The target is a bacterial nucleotidyl transferase of the AbiEii/AbiGii toxin family.

Target sequence: MPKTNSYLDLVGLLSKDLESHGFRPTLVGGMALVLMGSPRVTNDFDFLVSLKDLLVDTVVEVLYKHGFQLISKFNEKREVLRTIDNPRIAAARLNMDKPASAYFYHPQTELKVDLLFDFPFPASEVAGRALEIKVKHYTFRVASRDDLIRMKEIAYSDRKSASDAQDLEFLKGTIK

Starting binder sequence: SKQKKIASYLLYYLTIIMEVNKSKLSKKEKKKKLKKVIKELKKENIPGYNIDKLEEQFKKAIN

Predicted complex (target, then binder):
């Protein structure tokens, strides 16, 4: 019989495998904010990963092993329009473009995972300050409140969104 | 630690809520499952966490 919490198993196994390769994945973004107590909706998992001594090719191999594919195009409603089926083509795209982040899609569950490549801060440093939590038999790192503030301040300075302002207000404790 | 335990409970229940929200269930069935999950999360009596607001946000997000 299928399990009722397949998202936890999917992201937990992915995170474990990323960790075993030395990518030091740390939950950031919306999920990390919710885990800090922000009452907001999030639809994705955002992981900050270290590529310091590792190839993006290996990150891609891990993601594809777990059934994820690099998103190459969204439609205007931010729905996934196209993914790259071949992991070698996906790795070549990332090596050419060298983006700060990449979005991956799991077609069977529609789960999205965003990877931030040592952006905006070195992943190893954020991981070193992170809170470690256990859920079932999985271990996750969650970015510290201070690091989430620093990350959100950069995002807010770049795009000035109201949601970023609300997140900063929550993290700094003025509402709570 | 207490903070670690609270975050562990939140992550567990949030992954269930996310999966329910993306499922093929009707909007009515999604709301029913969400209410059950929120009720269980409320039993944890997490200090300072606004579970009512969280429930409100997820109800708005259900398709």
């Amino acid at each position: 019989m299928p399990k009722t919490n397949s998202y936890l198993d999917l992201v937990g196994l992915l995170s474990k495998d990323l960790e075993s390769h030395g990518f030091r994945p740390t939950l950031v973004g919306g999920m990390a904010l919710v885990l800090m107590g922000s009452p907001r909706v999030t639809n994705d998992f955002d992981f900050l990963v270290s590529l310091k001594d590792l190839l993006v090719d290996t990150v891609v191999e891990v993601l594809y092993k777990h059934g994820f594919q690099l998103i190459s195009k969204f439609n205007e409603k931010r729905e996934v329009l196209r993914t790259i089926d071949n992991p070698r083509i996906a790795a070549a795209r990332l090596n050419m473009d060298k983006p700060a982040s990449a979005y991956f899609y799991h077609p069977q569950t529609e789960l999205k995972v965003d990877l931030l490549f040592d952006f905006p801060f070195p992943a190893s440093e954020v991981a070193g300050r992170a809170l470690e939590i256990k859920v079932k038999h999985y271990t996750f790192r969650v970015a510290s409140r201070d690091d989430l503030i620093r990350m959100k301040e950069i995002a807010y300075s770049d795009r000035k969104s109201a949601s970023d302002a609300q997140d900063l207000e929550f993290l700094k404790g003025t509402i709570k | 630690s207490k903070q670690k335990k609270i975050a562990s409970y939140l992550l567990y229940y949030l992954t269930i809520i996310m999966e329910v929200n993306k499922s093929k269930l009707s909007k009515k069935e999604k709301k029913k499952k969400l209410k059950k999950v929120i009720k269980e999360l409320k039993k944890e009596n997490i200090p300072g966490y606004n579970i009512d607001k969280l429930e409100e946000q997820f109800k708005k997000a259900i398709n």

All structures and binding changes described here are computed predictions, and none has been measured in the lab.

The first mutant swaps the binder's glutamate 19 to lysine, in helix 1, and lysine 53 to arginine, in helix 3. Modelled in complex with the target, it is seemingly a much weaker binder. In the starting design, Glu19 rests against the target's Tyr7 and Lys53 against its Pro39. The mutant has no reliable placement, so its contacts cannot explain the loss. The charge reversal at position 19 is the more drastic change, but neither swap is tested alone. The starting sequence remains the working design.

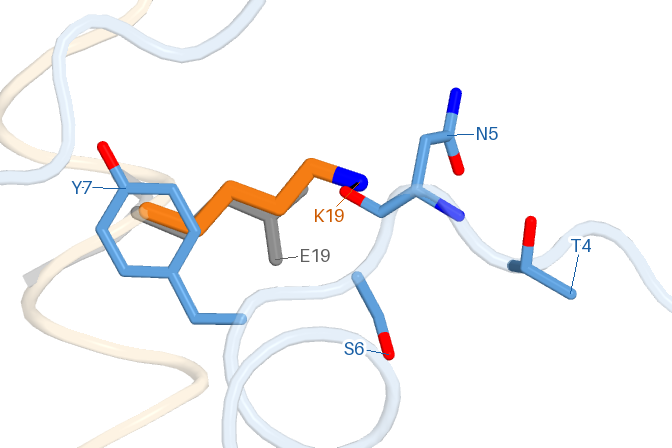
Glutamate 19 to lysine near the target's Asn5, Ser6 and Tyr7, with the old side chain in gray, the new one in orange and target residues in blue. Only one of the repeated predictions is pictured each time, with dashes for its possible hydrogen bonds; a bond that most other predictions lack is treated as absent in the text.

Introduce leucine 11 to aspartate and tyrosine 49 to phenylalanine, and what you get is a steep decline in predicted binding. Leu11, in helix 1, sits in a hydrophobic pocket formed by the target's Met31, Leu35, Phe45, Ile133, Val135 and Phe140. Asp11 instead touches the target's Leu8 and forms a salt bridge with its Lys136, and the binder shifts position. In the binder's loop, Phe49 loses the contact Tyr49 made with the target's Gly37. A charge is probably a poor fit for the pocket, though either swap may contribute. Both are dropped.

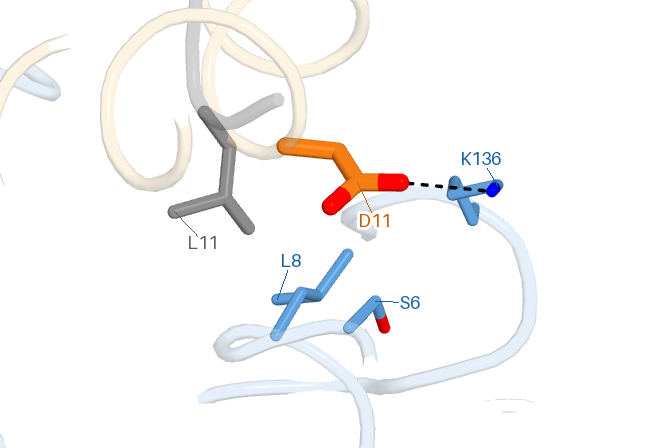
Leucine 11 to aspartate near the target's Ser6, Leu8 and Lys136, with the old binder laid onto the new pose.

The mutant with leucine 11 to tryptophan, lysine 22 to glutamate and leucine 54 to isoleucine shows far poorer predicted binding. Beforehand, the binder's Lys22 lies on the target's Tyr7, close to the like-charged Lys112, and its Leu54 touches the target's Pro39. No dependable pose emerges afterward. Tryptophan may be too bulky for the pocket around position 11, but that is a guess with three swaps in play. None is kept.

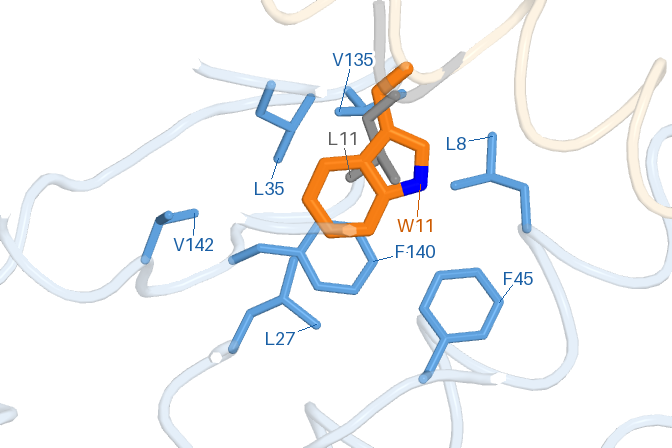
Leucine 11 to tryptophan among the target's Leu8, Leu35, Phe45, Val135 and Phe140.

Basically, leucine 10 to methionine pushes predicted binding upward. In helix 1, Leu10 leans on the target's Leu35, whereas Met10 only grazes Val34 and Leu35. The visible gain is elsewhere, as the binder's Tyr49 now touches Leu35 and hydrogen bonds to its backbone. The flexible, unbranched methionine may let its neighbors settle more closely, although its own contacts do not explain the improvement. This mutant becomes the working design.

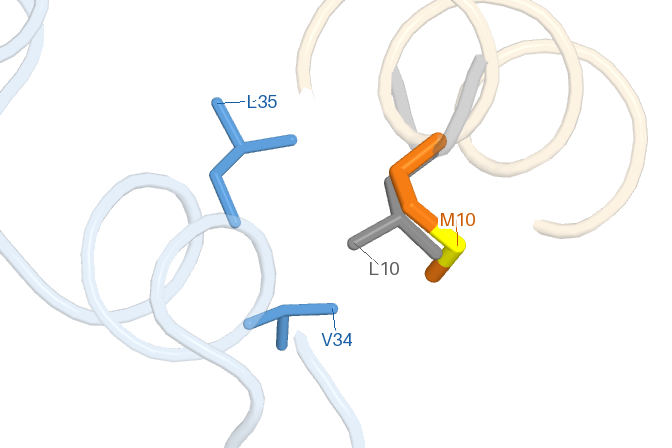
Leucine 10 to methionine beside the target's Val34 and Leu35.

The binder bearing methionine 18 to tyrosine is expected to stick to the target much less well than the working design. Met18, in helix 1, nestles among the target's Tyr7, Met31, Thr42, Asn43, Asp44 and Phe45. Tyr18 adds a hydrogen bond to the Thr42 backbone but loses Met31, Asp44 and Phe45. A rigid ring apparently cannot follow this surface as a flexible chain does, and the new bond does not seem to compensate. Met18 stays.

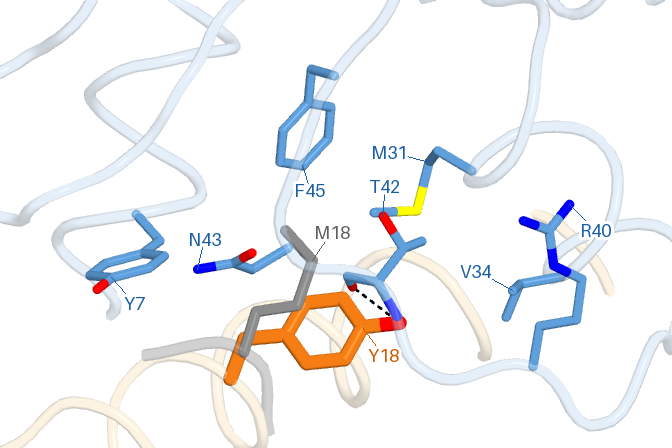
Methionine 18 to tyrosine near the target's Tyr7, Met31, Thr42, Asn43 and Phe45.

With glutamine 3 to leucine and lysine 22 to isoleucine, both in helix 1, affinity is estimated to be close to that of the working design. Neither Gln3 nor Leu3 holds a lasting contact here. Ile22 keeps the lysine's contacts with the target's Tyr7 and Asn43, adds Glu110, and removes the positive charge near Lys112. That charge pairing may cost little, as is common at a solvent-exposed edge. The swaps are not carried forward.

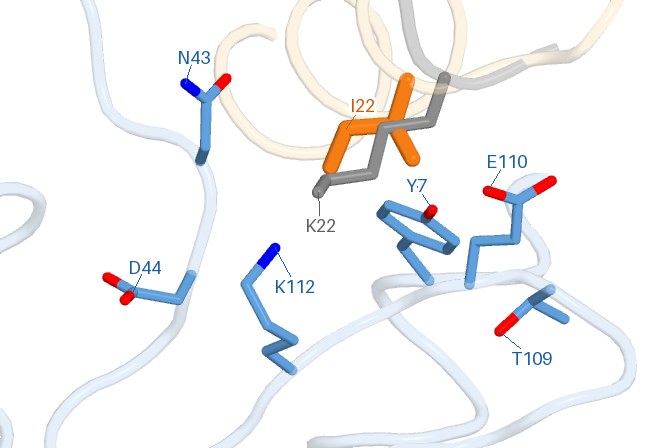
Lysine 22 to isoleucine near the target's Tyr7, Asn43, Glu110 and Lys112.

The serine 8 to leucine mutant, modelled against the target, appears to be a far weaker binder. Ser8, in helix 1, hydrogen bonds to the backbone of the target's Lys134. Leucine cannot make that bond and merely brushes the target's Met1. The binder shifts, its Lys4 leaving the target's Leu131 and Ile133, and its Leu11 leaving Met31. Added bulk next to the target's strand may matter as much as the missing hydroxyl. Ser8 is retained.

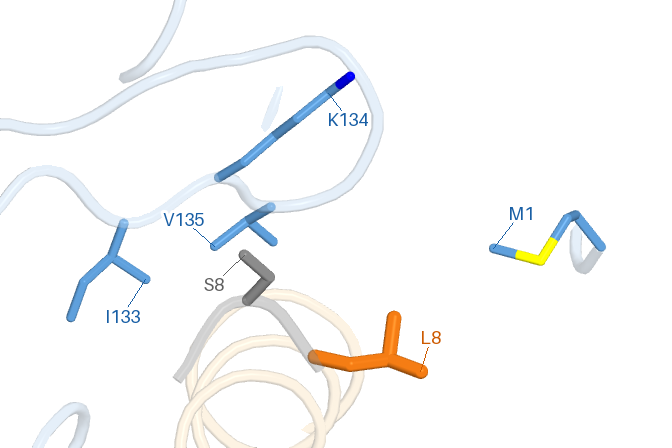
Serine 8 to leucine near the target's Met1, Ile133, Lys134 and Val135.

Introduce leucine 14 to methionine, in helix 1, and the prediction is essentially no shift in binding. Both side chains lie against the target's Met31 and Val34, which suggests that similarly sized hydrophobic residues serve equally well. The binder's Leu11 gains the target's Phe45, while Thr15 loses Tyr7 and Tyr49 loses its hold on Leu35. That Tyr49 hydrogen bond therefore seems dispensable. The working design keeps Leu14.

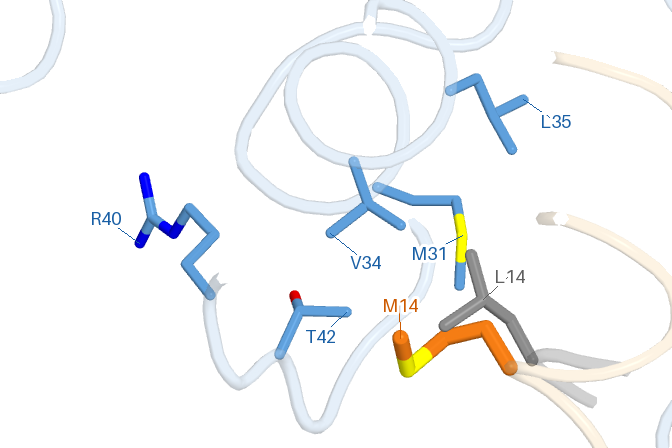
Leucine 14 to methionine near the target's Met31, Val34 and Thr42.

The mutant combining alanine 7 to threonine, threonine 15 to glutamine and phenylalanine 58 to arginine shows much poorer binding in the model. In the working design, Ala7 touches the target's Ile133, Thr15 fits against its Tyr7, Leu8 and Phe45, and Phe58, in helix 3, covers its Val41. Each swap brings a larger or more polar group to a hydrophobic contact, which could be costly. However, the mutant's placement is too uncertain to show which matters. All three are discarded.

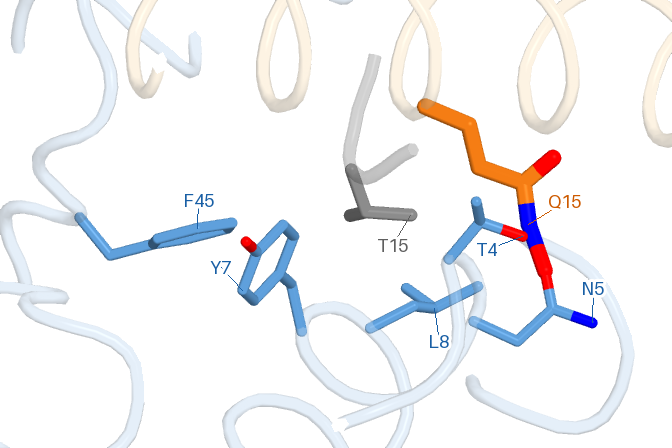
Threonine 15 to glutamine near the target's Tyr7, Leu8 and Phe45.

Together, isoleucine 16 to glutamine and phenylalanine 58 to tyrosine push computed binding upward. Position 16, in helix 1, makes no stable contact with either residue. Tyr58 keeps the ring on the target's Val41 and adds a hydrogen bond to the Thr42 backbone. The binder's Leu14 also reaches Thr42, and its Lys22 bonds to the backbone of the target's Glu110. Adding a hydroxyl while preserving the packing is a plausible cause, though Gln16 may contribute indirectly. Both swaps enter the working design.

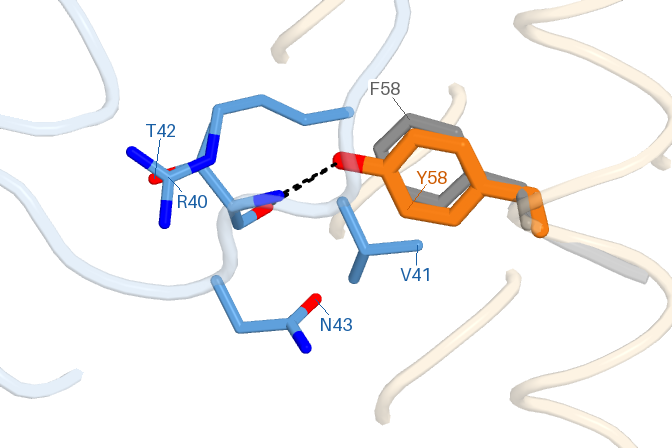
Phenylalanine 58 to tyrosine beside the target's Arg40, Val41, Thr42 and Asn43.

The binder bearing methionine 10 to alanine and leucine 11 to histidine is predicted to hold the target far worse than the working design. Met10 only skims the target's Val34 and Leu35, while Leu11 fills the hydrophobic pocket. The mutant finds no trustworthy pose. A polar ring seems ill suited to that pocket, and every replacement of Leu11 so far accompanies a large loss, though always alongside other swaps. Neither change is kept.

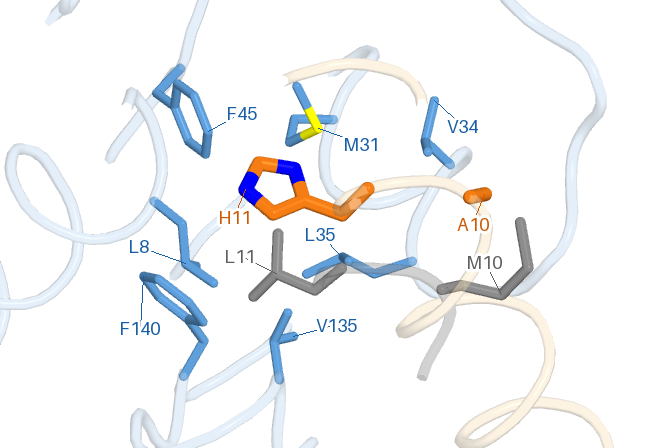
Leucine 11 to histidine and methionine 10 to alanine near the target's Met31, Val34, Leu35, Phe45 and Val135.

For leucine 14 to tyrosine, isoleucine 46 to leucine and leucine 54 to alanine, affinity is estimated to be higher than that of the working design. Tyr14 keeps the leucine's contacts with the target's Met31, Val34 and Thr42 and adds a hydrogen bond to the Thr42 backbone. Loop position 46 has no persistent contact before or after, and Ala54 still touches the target's Pro39. Helix 1 resettles: Gln3 gains the target's Met36 and Ala7 its Leu35, while Ser8 loses its hydrogen bond and Leu11 trades Met31 and Ile133 for Leu8. Tyr14 is an appealing explanation, but it is not isolated. All three swaps are carried forward.

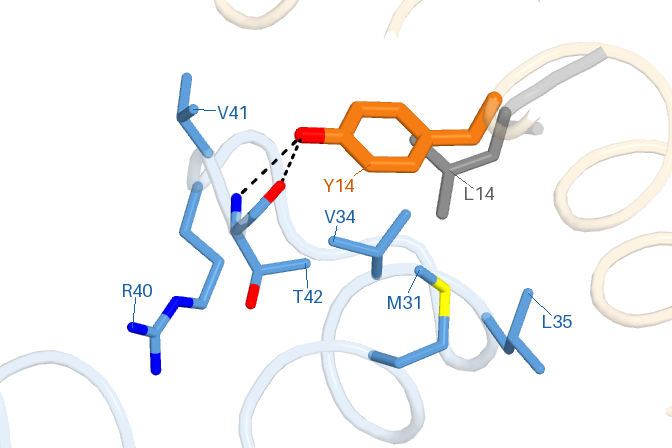
Leucine 14 to tyrosine near the target's Met31, Val34 and Thr42.

Modelled with the target, the lysine 4 to serine mutant is seemingly a weaker binder. Near the start of helix 1, both residues touch the target's Leu131 and Ile133. The binder's Gln3 loses the target's Met36, while Leu11 regains Ile133. These contacts explain little, but lysine's long hydrocarbon stem probably covers the hydrophobic strand better than serine can. Lys4 stays.

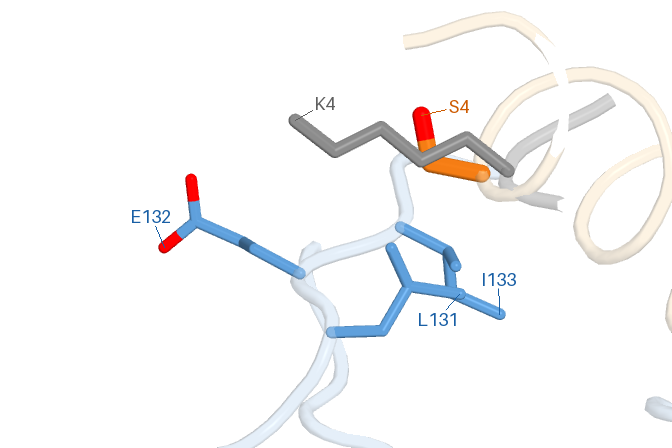
Lysine 4 to serine beside the target's Leu131, Glu132 and Ile133.

Introduce glutamine 3 to histidine, lysine 4 to tryptophan and glutamate 19 to serine, and predicted binding declines sharply. His3 gives up the glutamine's contacts with the target's Met36 and Leu131. Trp4 keeps Leu131 and Ile133 and adds Val142. Glu19 touches the target's Ser6 and Tyr7 and hydrogen bonds to the Tyr7 backbone, whereas Ser19 hardly reaches Tyr7. Losses at both ends of helix 1 may outweigh any added packing, but the blame cannot be divided. The working design is unchanged.

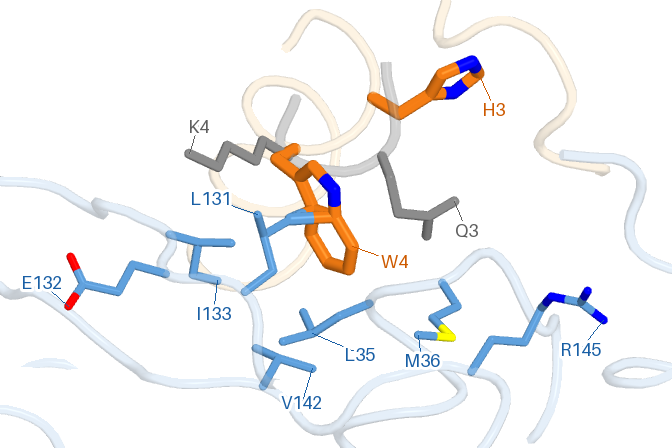
Lysine 4 to tryptophan and glutamine 3 to histidine near the target's Met36, Leu131, Ile133 and Val142.

The tyrosine 58 to proline mutant shows far poorer computed binding. Tyr58 rests on the target's Val41, its hydrogen bond to Thr42 no longer evident in the working design. Pro58 makes no sustained contact, and the binder's Ala54 and Ala61 lose the target's Pro39 and Val41, respectively. Proline removes the ring and lacks the backbone NH that a helix needs, so it probably disturbs helix 3 as well. Tyr58 is retained.

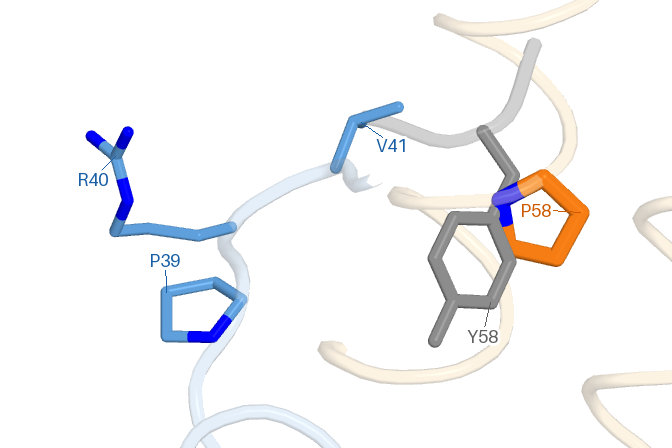
Tyrosine 58 to proline near the target's Pro39, Arg40 and Val41.

In the model, alanine 7 to valine and tyrosine 12 to aspartate push binding steeply downward. Ala7 touches the target's Leu35 and Ile133, with a backbone-to-backbone hydrogen bond to Leu35. Val7 adds Leu131 but loses that bond, and the binder's Met10 also loses Leu35. Asp12 still touches the target's Val135, now with a charge in place of an aromatic ring. Crowding at position 7 and a poor chemical match at 12 are both plausible. Neither swap is adopted.

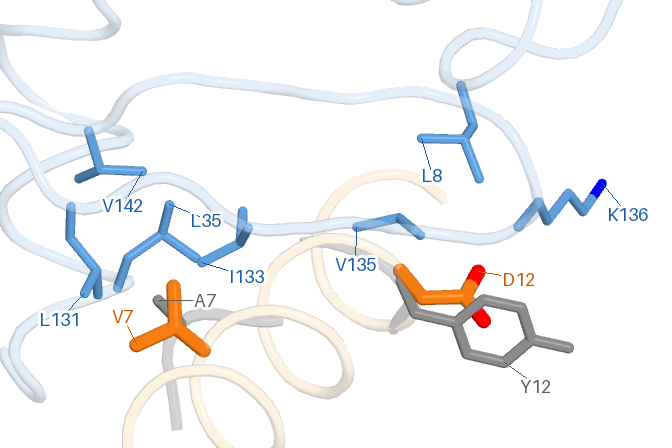
Alanine 7 to valine and tyrosine 12 to aspartate near the target's Leu35, Leu131, Ile133 and Val135.

The best design overall is the mutant that introduced Tyr14, Leu46 and Ala54, and it also carries Met10, Gln16 and Tyr58. It is predicted to bind far better than the starting design, with a confidently modelled interface.

Final binder sequence: SKQKKIASYMLYYYTQIMEVNKSKLSKKEKKKKLKKVIKELKKENLPGYNIDKAEEQYKKAIN

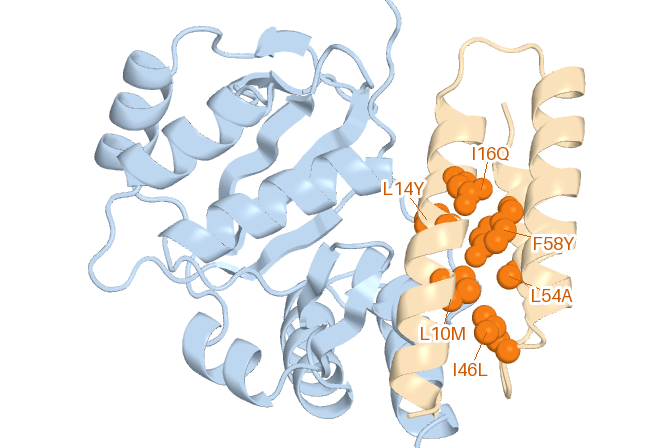
The final complex, with the target in pale blue, the binder in pale orange and the side chains that differ from the start as orange spheres.

The predictions favor a binder whose first helix lays closely fitting hydrophobic side chains along the target. Leucine suits position 11, against the target's Leu8, Leu35, Phe45, Val135 and Phe140, and flexible methionine suits 18, against Tyr7, Met31 and Phe45. Methionine is preferred to leucine at 10. The binder's Ala7, Ser8 and Thr15 appear best left small, with long Lys4 and aromatic Tyr12 covering the target's strand, and Glu19 reaching the backbone of its Tyr7.

Tyrosine is favored at binder positions 14 and 58, where it can preserve packing and offer a hydroxyl to the target's Thr42 backbone, although both arrived with other swaps. Helix 3 should lie intact across the target's Pro39 and Val41. The predictions argue against tyrosine at 18, leucine at 8, serine at 4 and proline at 58, and less conclusively against charged, polar or oversized residues at 11. Throughout, a new hydrogen bond or salt bridge seems useful only when the surrounding packing survives.